Changes to an antibody Fv against ClgR

The target was the transcriptional regulator ClgR from Mycobacterium tuberculosis, its residues named without a prefix: MAALVREVVGDVLRGARMSQGRTLREVSDSARVSLGYLSEIERGRKEPSSELLSAICTALQLPLSVVLIDAGERMARQERLARATPAGRATGATIDASTKVVIAPVVSLAVA

The starting Fv, numbered sequentially along its heavy (H:) and light (L:) chains, was: VH: QVQLVQSGAEVKKPGASVKVSCKASGYTFTNHAMHWVRQAPGQGLEWMGRIIALDGSTKYAPRLQDRVTMTRDTSTSTVYMELSSLRSEDTAVYYCARDDHNSLDYWGQGTTVTVSS VL: DVVMTQSPLSLPVTLGQPASISCKSSQSIDESDDDITLNWFQQRPGQSPRRLIYEISKRDSGVPDRFSGSGSGTDFTLKISRVEAEDVGVYYCMQGSVTTLTFGQGTRLEIK

In silico complex, binder last:
């Protein structure tokens, strides 16, 4: 089962906030969103608008591009592992001729 | 490709100080706090404290707060842990470990500090 | 101060059989406090610790799916569905927050 983009992005934001030692309240106040709404975004339960996502990244002092690159790298790793795990493979999902595909460098493409 | 490389083993006498370094590479240094965790021989893991790489602020375990100092140098992507007034019970392996989700996703190789008279 | 209590402290297991390690917190991990986390680490003989599980049940990258975490409140469990020889080592639970991290005392897993 593929992770949703909002789930991966939310997890990236959550890790970044926690790693700065900042609370939900501190970041929600800075981004001007409610504490509960930020919590739901971090857990991947809400889809933030592009404007809100940008405001959260600004509050975290973290370029949105860095968030999108990290999210893309996580998704690429999941896609590669799904190919490379035949024993746990109750999978119908086959990534194209790229069964030998390595994780694509996300630095060249900001996709979330 | 995230790597945390620590300084080499140290042998110290009681009452001295030790300063252990941890050089980070493979990620944006200021995006992650750094923790220090120690392990006495045959014992479990003990959290010592952490430093926020972005602003240099620290939080120390209460039992150690009078003796531990953590600093960082963003230009070299390096954190330092200094423990003063060493005692024999400070003999341990000292690890740096990167914060991720209020957890520790990458660990250094460890630095053995031996305190003996 | 939070105390994390693991049981058993020593766990001999036959290869291929399941293993289960309990971790109990002296204080409930309140679900409304999004910043308190429960984590599991493995330390193989002579090595640095390695993260297995973060946020109760999220497997770290590269951790085999035979490892799973579960629990709520004060009671948490790490399960290994089929123990392999490479699983020998000491397992630690840890409660993380923005202010402190607290480890359990460790569980030594051995092949009998």
């Amino acid at each position: 089962m593929a992770a949703l983009v909002r789930e991966v992005v939310g997890d990236v934001l959550r890790g970044a906030r926690m790693s700065q030692g900042r609370t939900l309240r501190e970041v929600s106040d800075s981004a001007r969103v409610s504490l509960g709404y930020l919590s739901e975004i971090e857990r991947g339960r809400k889809e933030p608008s592009s404007e809100l996502l940008s405001a959260i990244c600004t509050a975290l002092q973290l370029p949105l591009s860095v968030v999108l690159i990290d999210a893309g790298e996580r998704m690429a790793r999941q896609e590669r592992l799904a190919r490379a795990t035949p024993a746990g493979r109750a999978t119908g999902a086959t990534i194209d001729a790229s069964t030998k595909v390595v994780i694509a460098p996300v630095v060249s493409l900001a996709v979330a | 490709q995230v790597q945390l490389v620590q300084s080499g083993a140290e042998v110290k006498k009681p009452g001295a100080s030790v300063k252990v370094s941890c050089k980070a590479s493979g990620y944006t240094f200021t995006n992650h706090a750094m923790h220090w965790v120690r392990q006495a021989p045959g014992q479990g893991l003990e959290w010592m404290g952490r430093i926020i790489a972005l602003d240099g602020s620290t939080k120390y375990a209460p039992r150690l707060q009078d003796r531990v100092t953590m600093t960082r140098d963003t230009s070299t992507s390096t954190v330092y842990m200094e423990l003063s007034s060493l005692r024999s019970e400070d003999t341990a392996v000292y690890y740096c470990a990167r914060d991720d989700h209020n957890s520790l996703d990458y660990w250094g190789q460890g630095t053995t500090v031996t305190v003996s008279s | 101060d939070v105390v994390m209590t693991q049981s058993p402290l020593s766990l001999p297991v036959t290869l291929g059989q399941p293993a289960s390690i309990s971790c109990k917190s002296s204080q409930s991990i309140d679900e409304s406090d999004d910043d308190i986390t429960l984590n599991w680490f493995q330390q193989r003989p002579g090595q640095s610790p390695r993260r297995l599980i973060y946020e109760i049940s999220k497997r770290d990258s590269g951790v085999p799916d035979r490892f799973s975490g579960s629990g709520s409140g004060t009671d948490f469990t790490l399960k290994i569905s089929r123990v392999e020889a490479e699983d020998v080592g000491v397992y630690y639970c840890m409660q993380g927050s923005v202010t402190t991290l607290t480890f359990g005392q460790g569980t030594r897993l051995e092949i009998k």

Every structure and every effect on binding described here came from a computer model's predictions, and none was measured.

The first trial changed H:histidine 32 to serine and L:aspartate 34 to tyrosine, and came out about level with the starting baseline in the prediction. Serine only grazed Ser19, as histidine had. The tyrosine traded a hydrogen bond to Ser39 and a salt bridge with Arg43 for packing against both, while L:Glu31 took over the salt bridge, perhaps compensating. Neither change was kept.

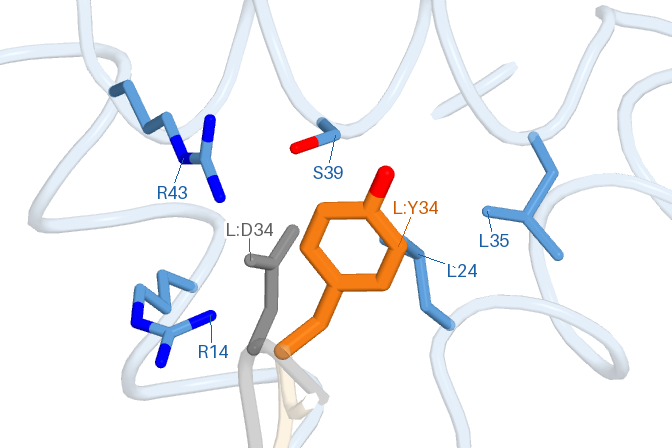
L:aspartate 34 to tyrosine beside Arg14, Leu24, Ser39 and Arg43, with the old side chain gray, the new one orange and target residues blue. Throughout, dashed lines are the polar contacts of just the one model drawn; the description keeps to bonds found in a majority of the models.

With H:isoleucine 52 changed to serine, the design was far less likely to bind, by the model. Isoleucine had rested against Gln20, and without it the antibody could not be placed reliably. A small polar side chain probably offered too little packing surface here.

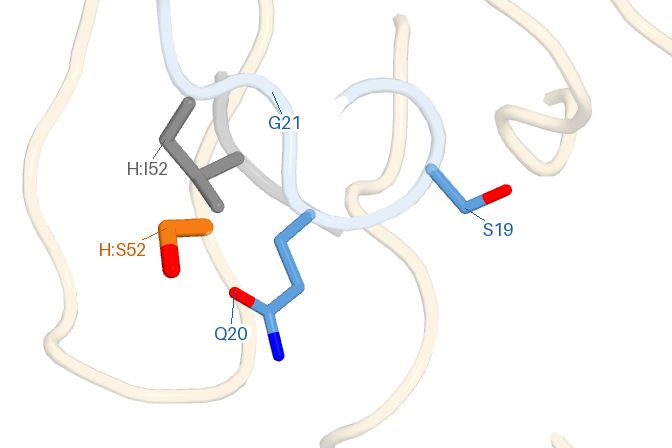
H:isoleucine 52 to serine, with Ser19, Gln20 and Gly21.

Changing H:alanine 33 to glutamine and L:aspartate 35 to isoleucine was predicted to diminish binding greatly. The alanine's backbone had hydrogen-bonded to Ser19, and the aspartate had paired with Arg17 and touched Met18. No dependable complex emerged, so crowding near Ser19 and the loss of charge both remained possible causes.

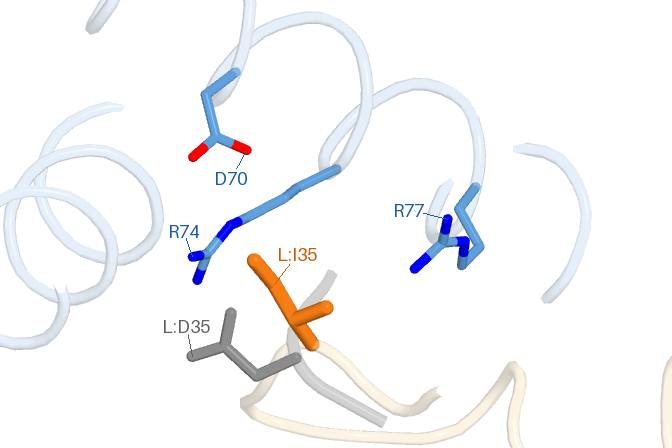
L:aspartate 35 to isoleucine near Asp70, Arg74 and Arg77, with the old binder overlaid on the new pose.

The next trial changed H:leucine 54 to arginine and H:aspartate 99 to asparagine, and was predicted to bind far better. Leucine had scarcely reached Gln61, whereas the longer arginine packed against it and hydrogen-bonded to it. H:Asn99 bonded to the backbone of Met18 and Ser19, plausibly because an amide can donate hydrogen bonds that a carboxylate cannot. Nearby, H:His32 settled against Ser19 and H:Ile52 moved from Gln20 to Gly21. Neither change was tested alone, and both entered the baseline.

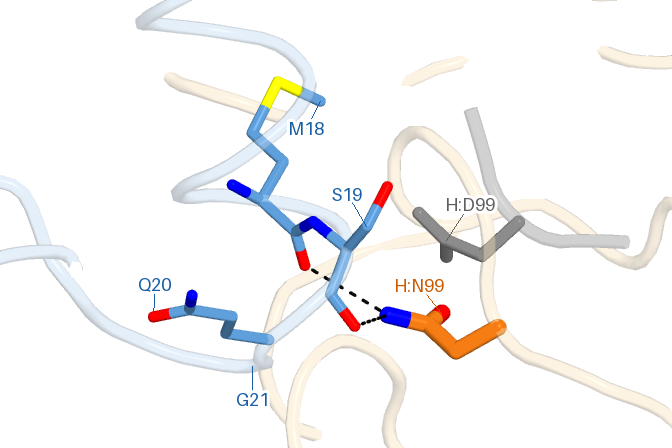
H:aspartate 99 to asparagine, with Met18, Ser19, Gln20 and Gly21.

Changing L:glutamate 31 to tyrosine left predicted binding about the same. The glutamate had only brushed Arg43 in this baseline, and the tyrosine found no lasting partner, which suggested a peripheral position. The baseline stood.

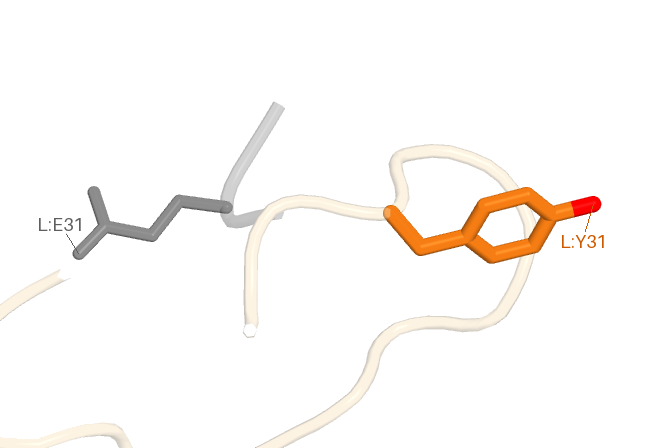
L:glutamate 31 to tyrosine, with the old binder overlaid on the new pose and no target residue near enough to draw.

A change of H:histidine 101 to tyrosine, in the third heavy-chain binding loop, made little difference to the prediction. Both rings lay against Gly15, and both residues bonded through their backbone to Ser19. Tyrosine added hydrogen bonding to Asp11, but H:Asn31 lost its backbone bond to Gln20 and H:Ile52 left Gly21, possibly cancelling the gain. Histidine stayed.

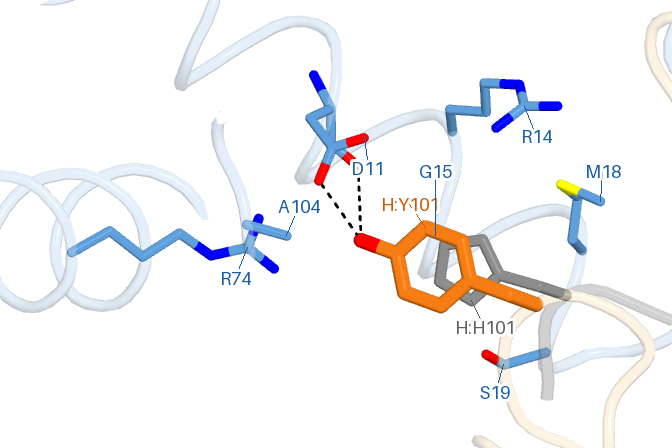
H:histidine 101 to tyrosine, with Asp11, Arg14, Gly15 and Ser19.

Tried alone, H:histidine 32 to serine came out far behind in the prediction. Packing against Ser19 gave way to a hydrogen bond with its backbone, and the antibody shifted, breaking the bond from H:Asn31 to Gln20. Serine had been tolerated in the first trial, alongside another change and when histidine hardly met the target, so the ring seemed to matter once it was seated on Ser19.

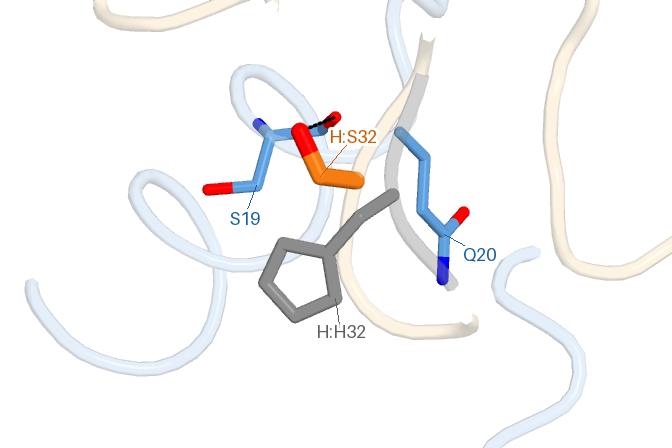
H:histidine 32 to serine, with Ser19 and Gln20.

Changing L:aspartate 34 to glutamine was predicted to boost binding slightly. In this baseline the aspartate had only skimmed Arg14 and Arg43. Glutamine hydrogen-bonded to Glu42 and Arg43 and, through its backbone, to Arg14. A longer, neutral amide may have suited this patch of mixed charge. It joined the baseline.

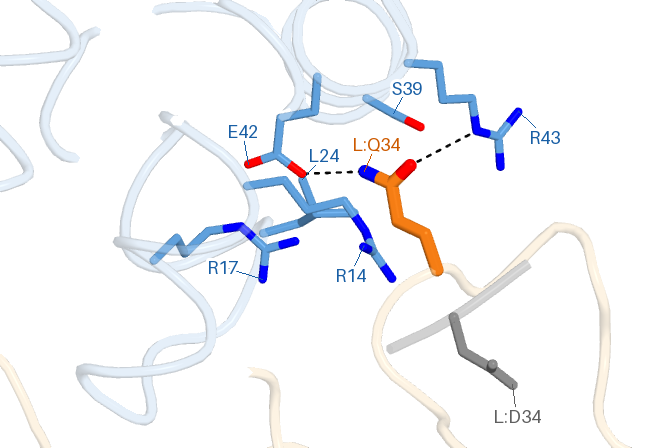
L:aspartate 34 to glutamine, with Arg14, Glu42 and Arg43.

A trial combining H:histidine 101 to lysine with L:glutamine 34 to aspartate was predicted to bind far worse. Lysine still lay against Gly15 but lacked the backbone bond to Ser19, and the pose moved. The aspartate paired with Arg14 while sitting near the like-charged Glu42. Since aspartate and glutamine had just differed only slightly, the lysine was the likelier cause.

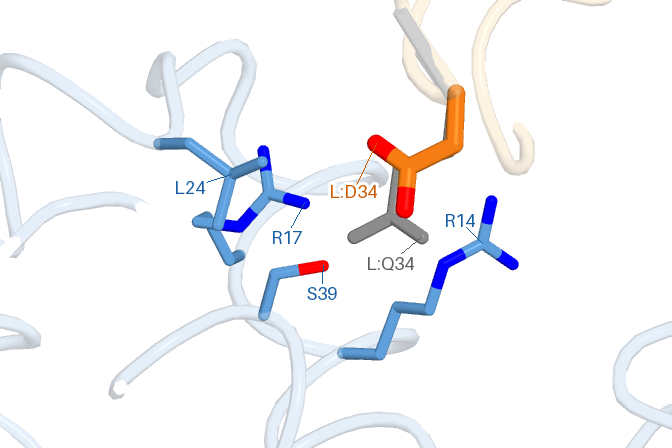
L:glutamine 34 to aspartate near Arg14, Arg17, Leu24 and Ser39, with the old binder overlaid on the new pose.

Changing H:aspartate 100 to threonine and L:glutamine 34 to phenylalanine made the design less likely to bind, by the model. Threonine gave up a hydrogen bond to Ser19, and phenylalanine replaced the bonds to Glu42 and Arg43 with packing. H:Arg54 also lost its bond to Gln61. Any of these polar losses could have contributed.

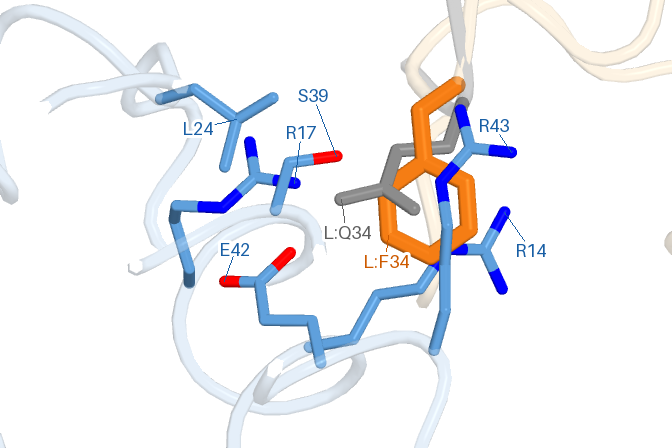
L:glutamine 34 to phenylalanine, with Arg14, Leu24, Glu42 and Arg43.

On its own, L:glutamine 34 to tryptophan roughly tied with the baseline in the prediction. The indole lay against Arg14, Glu42 and Arg43 and preserved a hydrogen bond to Glu42. There was apparently room for a large ring but no net reward, and glutamine was retained.

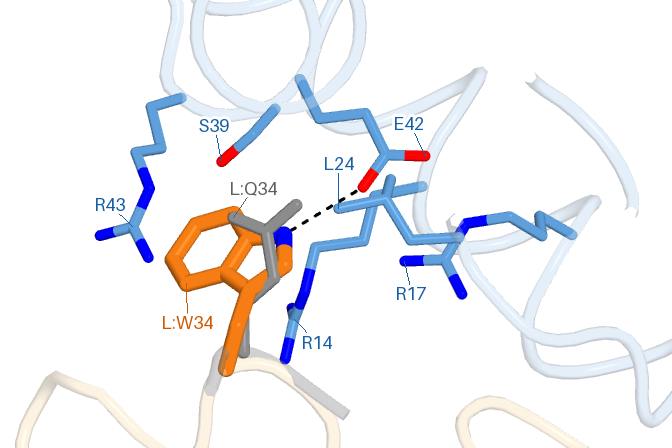
L:glutamine 34 to tryptophan, with Arg14, Glu42 and Arg43.

After a change of L:glutamate 55 to glutamine, the design was about as likely to bind as before, by the model. The salt bridge with Arg14 disappeared, leaving a faint touch on Met18. Either that bridge contributed little or new heavy-chain hydrogen bonds to Gln20 and Ala59 made up for it. The change was not kept.

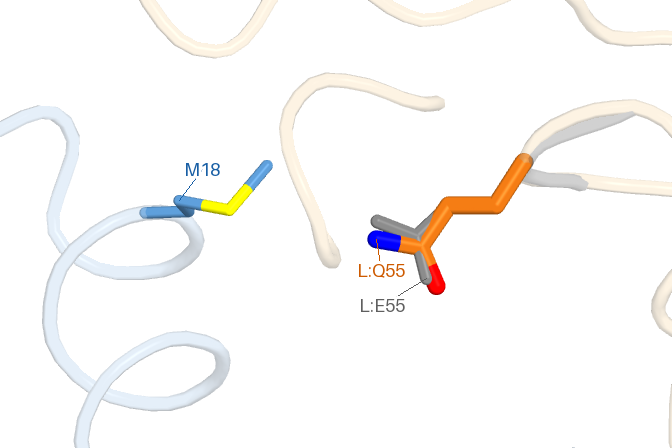
L:glutamate 55 to glutamine near Met18, with the old binder overlaid on the new pose.

Together, H:asparagine 99 to aspartate and H:asparagine 102 to leucine were predicted to diminish binding sharply. Leucine packed against Met18 as its predecessor had. The aspartate, however, lost the bonds to the backbone of Met18 and Ser19, and the hold of H:His32 and H:Ala33 on Ser19 loosened. That pointed toward the amide of H:Asn99, though the paired changes could not establish it.

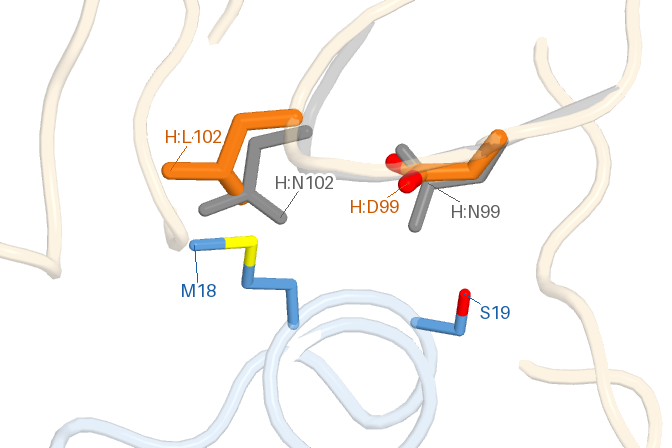
H:asparagine 99 to aspartate and H:asparagine 102 to leucine near Met18 and Ser19, with the old binder overlaid on the new pose.

Another trial changed H:arginine 54 to tyrosine, L:aspartate 35 to tyrosine and L:valine 98 to tryptophan. It came out far behind in the prediction. Each ring found something to pack against, but the hydrogen bond from H:Arg54 to Gln61 and the salt bridge from L:Asp35 to Arg17 were gone. Added bulk seemed a poor substitute for those polar pairings.

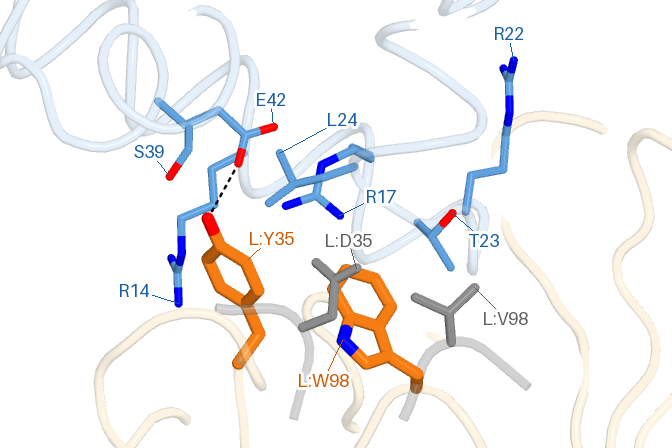
L:aspartate 35 to tyrosine and L:valine 98 to tryptophan, with Arg14, Arg17, Arg22, Thr23 and Glu42.

With H:histidine 32 changed to tyrosine, H:arginine 50 to leucine and H:isoleucine 52 to histidine, the antibody was predicted to bind worse. H:Tyr32 still met Ser19, H:Leu50 lost only a glancing contact with Gly21, and H:His52 added a bond to that glycine's backbone. These local contacts did not explain the decline, which may have come from H:Asn99 and H:His101 losing contacts with Ser19.

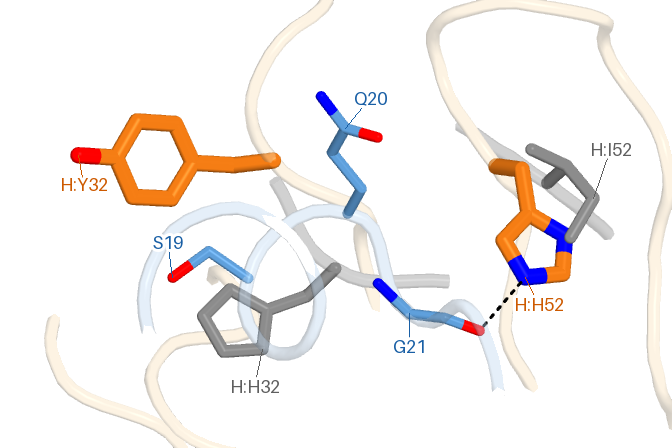
H:isoleucine 52 to histidine and H:histidine 32 to tyrosine, with Ser19, Gln20 and Gly21.

Changing H:asparagine 99 to serine, H:histidine 101 to methionine and L:glutamine 34 to tyrosine left the design less likely to bind, by the model. The shorter serine reached the backbone of Ser19 but no longer that of Met18, and H:Asp100 lost its bond to Ser19. Methionine added packing on Met18 and tyrosine spread over Arg14, Leu24, Glu42 and Arg43, apparently without making up the difference.

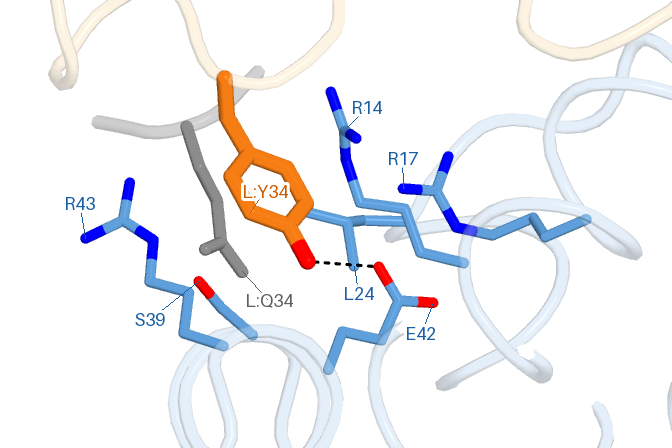
L:glutamine 34 to tyrosine, with Arg14, Leu24, Glu42 and Arg43.

The pairing of H:asparagine 31 to valine with L:valine 98 to leucine came out behind in the prediction. H:Val31 packed against Gln20 and Leu62, which asparagine had only grazed, and L:Leu98 extended the contact with Thr23 to Gly21 and Arg22. Meanwhile H:Arg54 lost its hydrogen bond to Gln61, which may have outweighed the extra packing.

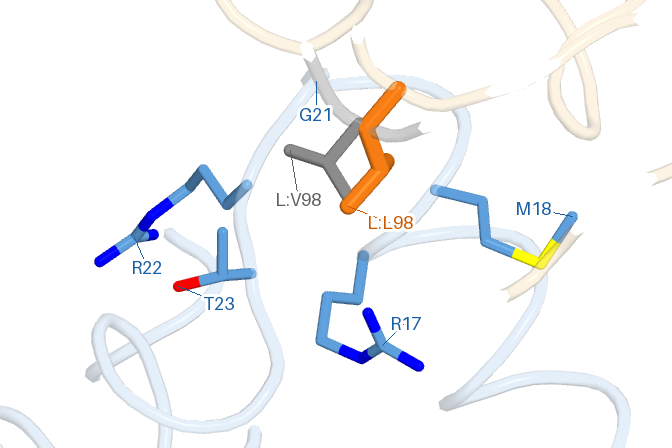
L:valine 98 to leucine, with Gly21, Arg22 and Thr23.

A trial changing H:alanine 53 to valine, H:histidine 101 to arginine and L:glutamine 34 to aspartate was predicted to bind slightly better. Arginine formed a salt bridge with Asp11 and bonded to its backbone. Unlike the earlier lysine, it also preserved the backbone bond to Ser19, although nearby Arg14 and Arg74 may have repelled it somewhat. Neither H:Val53 nor L:Asp34 held a lasting target contact, so arginine was the plausible but unproven source of the gain. All three changes entered the baseline.

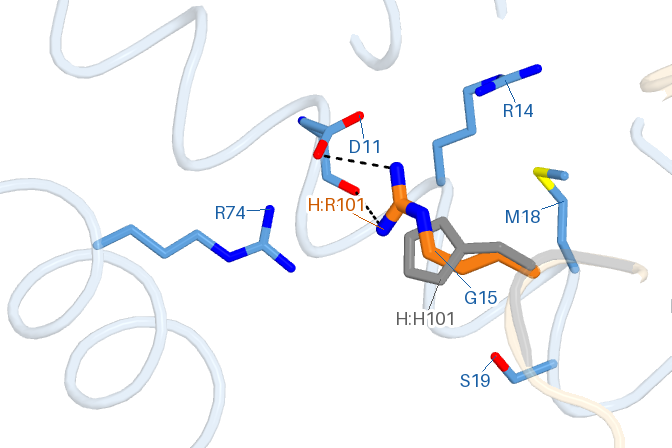
H:histidine 101 to arginine near Asp11, Arg14, Gly15, Ser19 and Arg74, with the old binder overlaid on the new pose.

By itself, L:aspartate 35 to tyrosine was predicted to diminish binding. The ring kept the contact with Met18 but forfeited salt bridges with Arg14 and Arg17, and L:Glu55 also parted from Arg14. A negative charge appeared to suit this basic stretch of helix, and aspartate stayed.

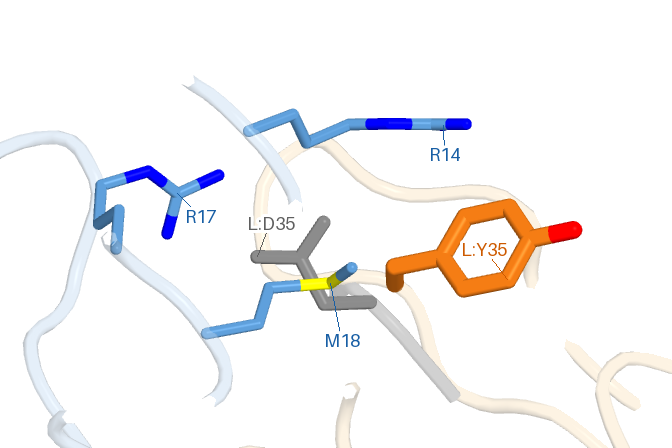
L:aspartate 35 to tyrosine, with Arg14, Arg17 and Met18.

The best design overall carried H:Val53, H:Arg54, H:Asn99 and H:Arg101, with the light chain back at its starting sequence. It had a confidently modelled interface and was predicted to bind far better than the start. Its sequence was: VH: QVQLVQSGAEVKKPGASVKVSCKASGYTFTNHAMHWVRQAPGQGLEWMGRIIVRDGSTKYAPRLQDRVTMTRDTSTSTVYMELSSLRSEDTAVYYCARNDRNSLDYWGQGTTVTVSS VL: DVVMTQSPLSLPVTLGQPASISCKSSQSIDESDDDITLNWFQQRPGQSPRRLIYEISKRDSGVPDRFSGSGSGTDFTLKISRVEAEDVGVYYCMQGSVTTLTFGQGTRLEIK

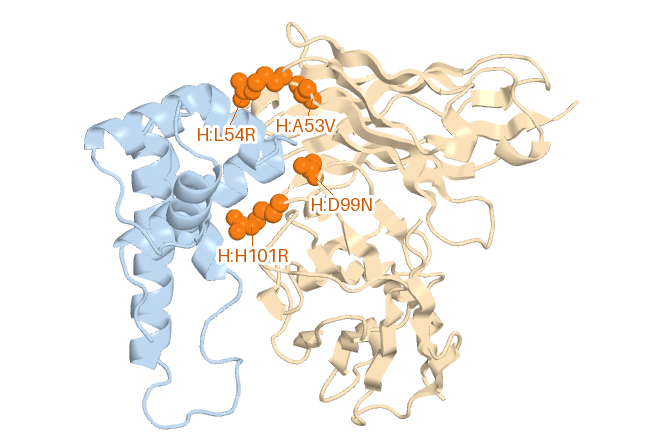
The whole final complex, with ClgR pale blue, the antibody pale orange and side chains that differ from the start as orange spheres.

The predictions favored a binder that gripped the helix from Asp11 to Gln20 and the loop just after it, with Ser19 at the center. There, H:Ala33 supplied a backbone hydrogen bond, H:His32 a packing ring, H:Asp100 a polar partner and H:Asn99 an amide that also reached the backbone of Met18. Around that core, the favored side chains were a hydrophobic H:Ile52 against Gly21, a long hydrogen-bond donor in H:Arg54 toward Gln61, and an acidic L:Asp35 facing Arg14 and Arg17. H:Arg101 appeared useful for reaching Asp11 while staying seated on Gly15 and Ser19, with histidine and tyrosine also workable.

The predictions disfavored serine in place of H:Ile52 or a seated H:His32, and every design that removed the charge of L:Asp35 or replaced H:Asn99, though most of those carried other changes too. L:Glu31, L:Asp34 and L:Glu55 tolerated single replacements but offered little or no gain. Extra aromatic or hydrophobic packing never put a design ahead, so the predictions argued against trading the hydrogen bonds around Ser19 and Gln61 for more bulk.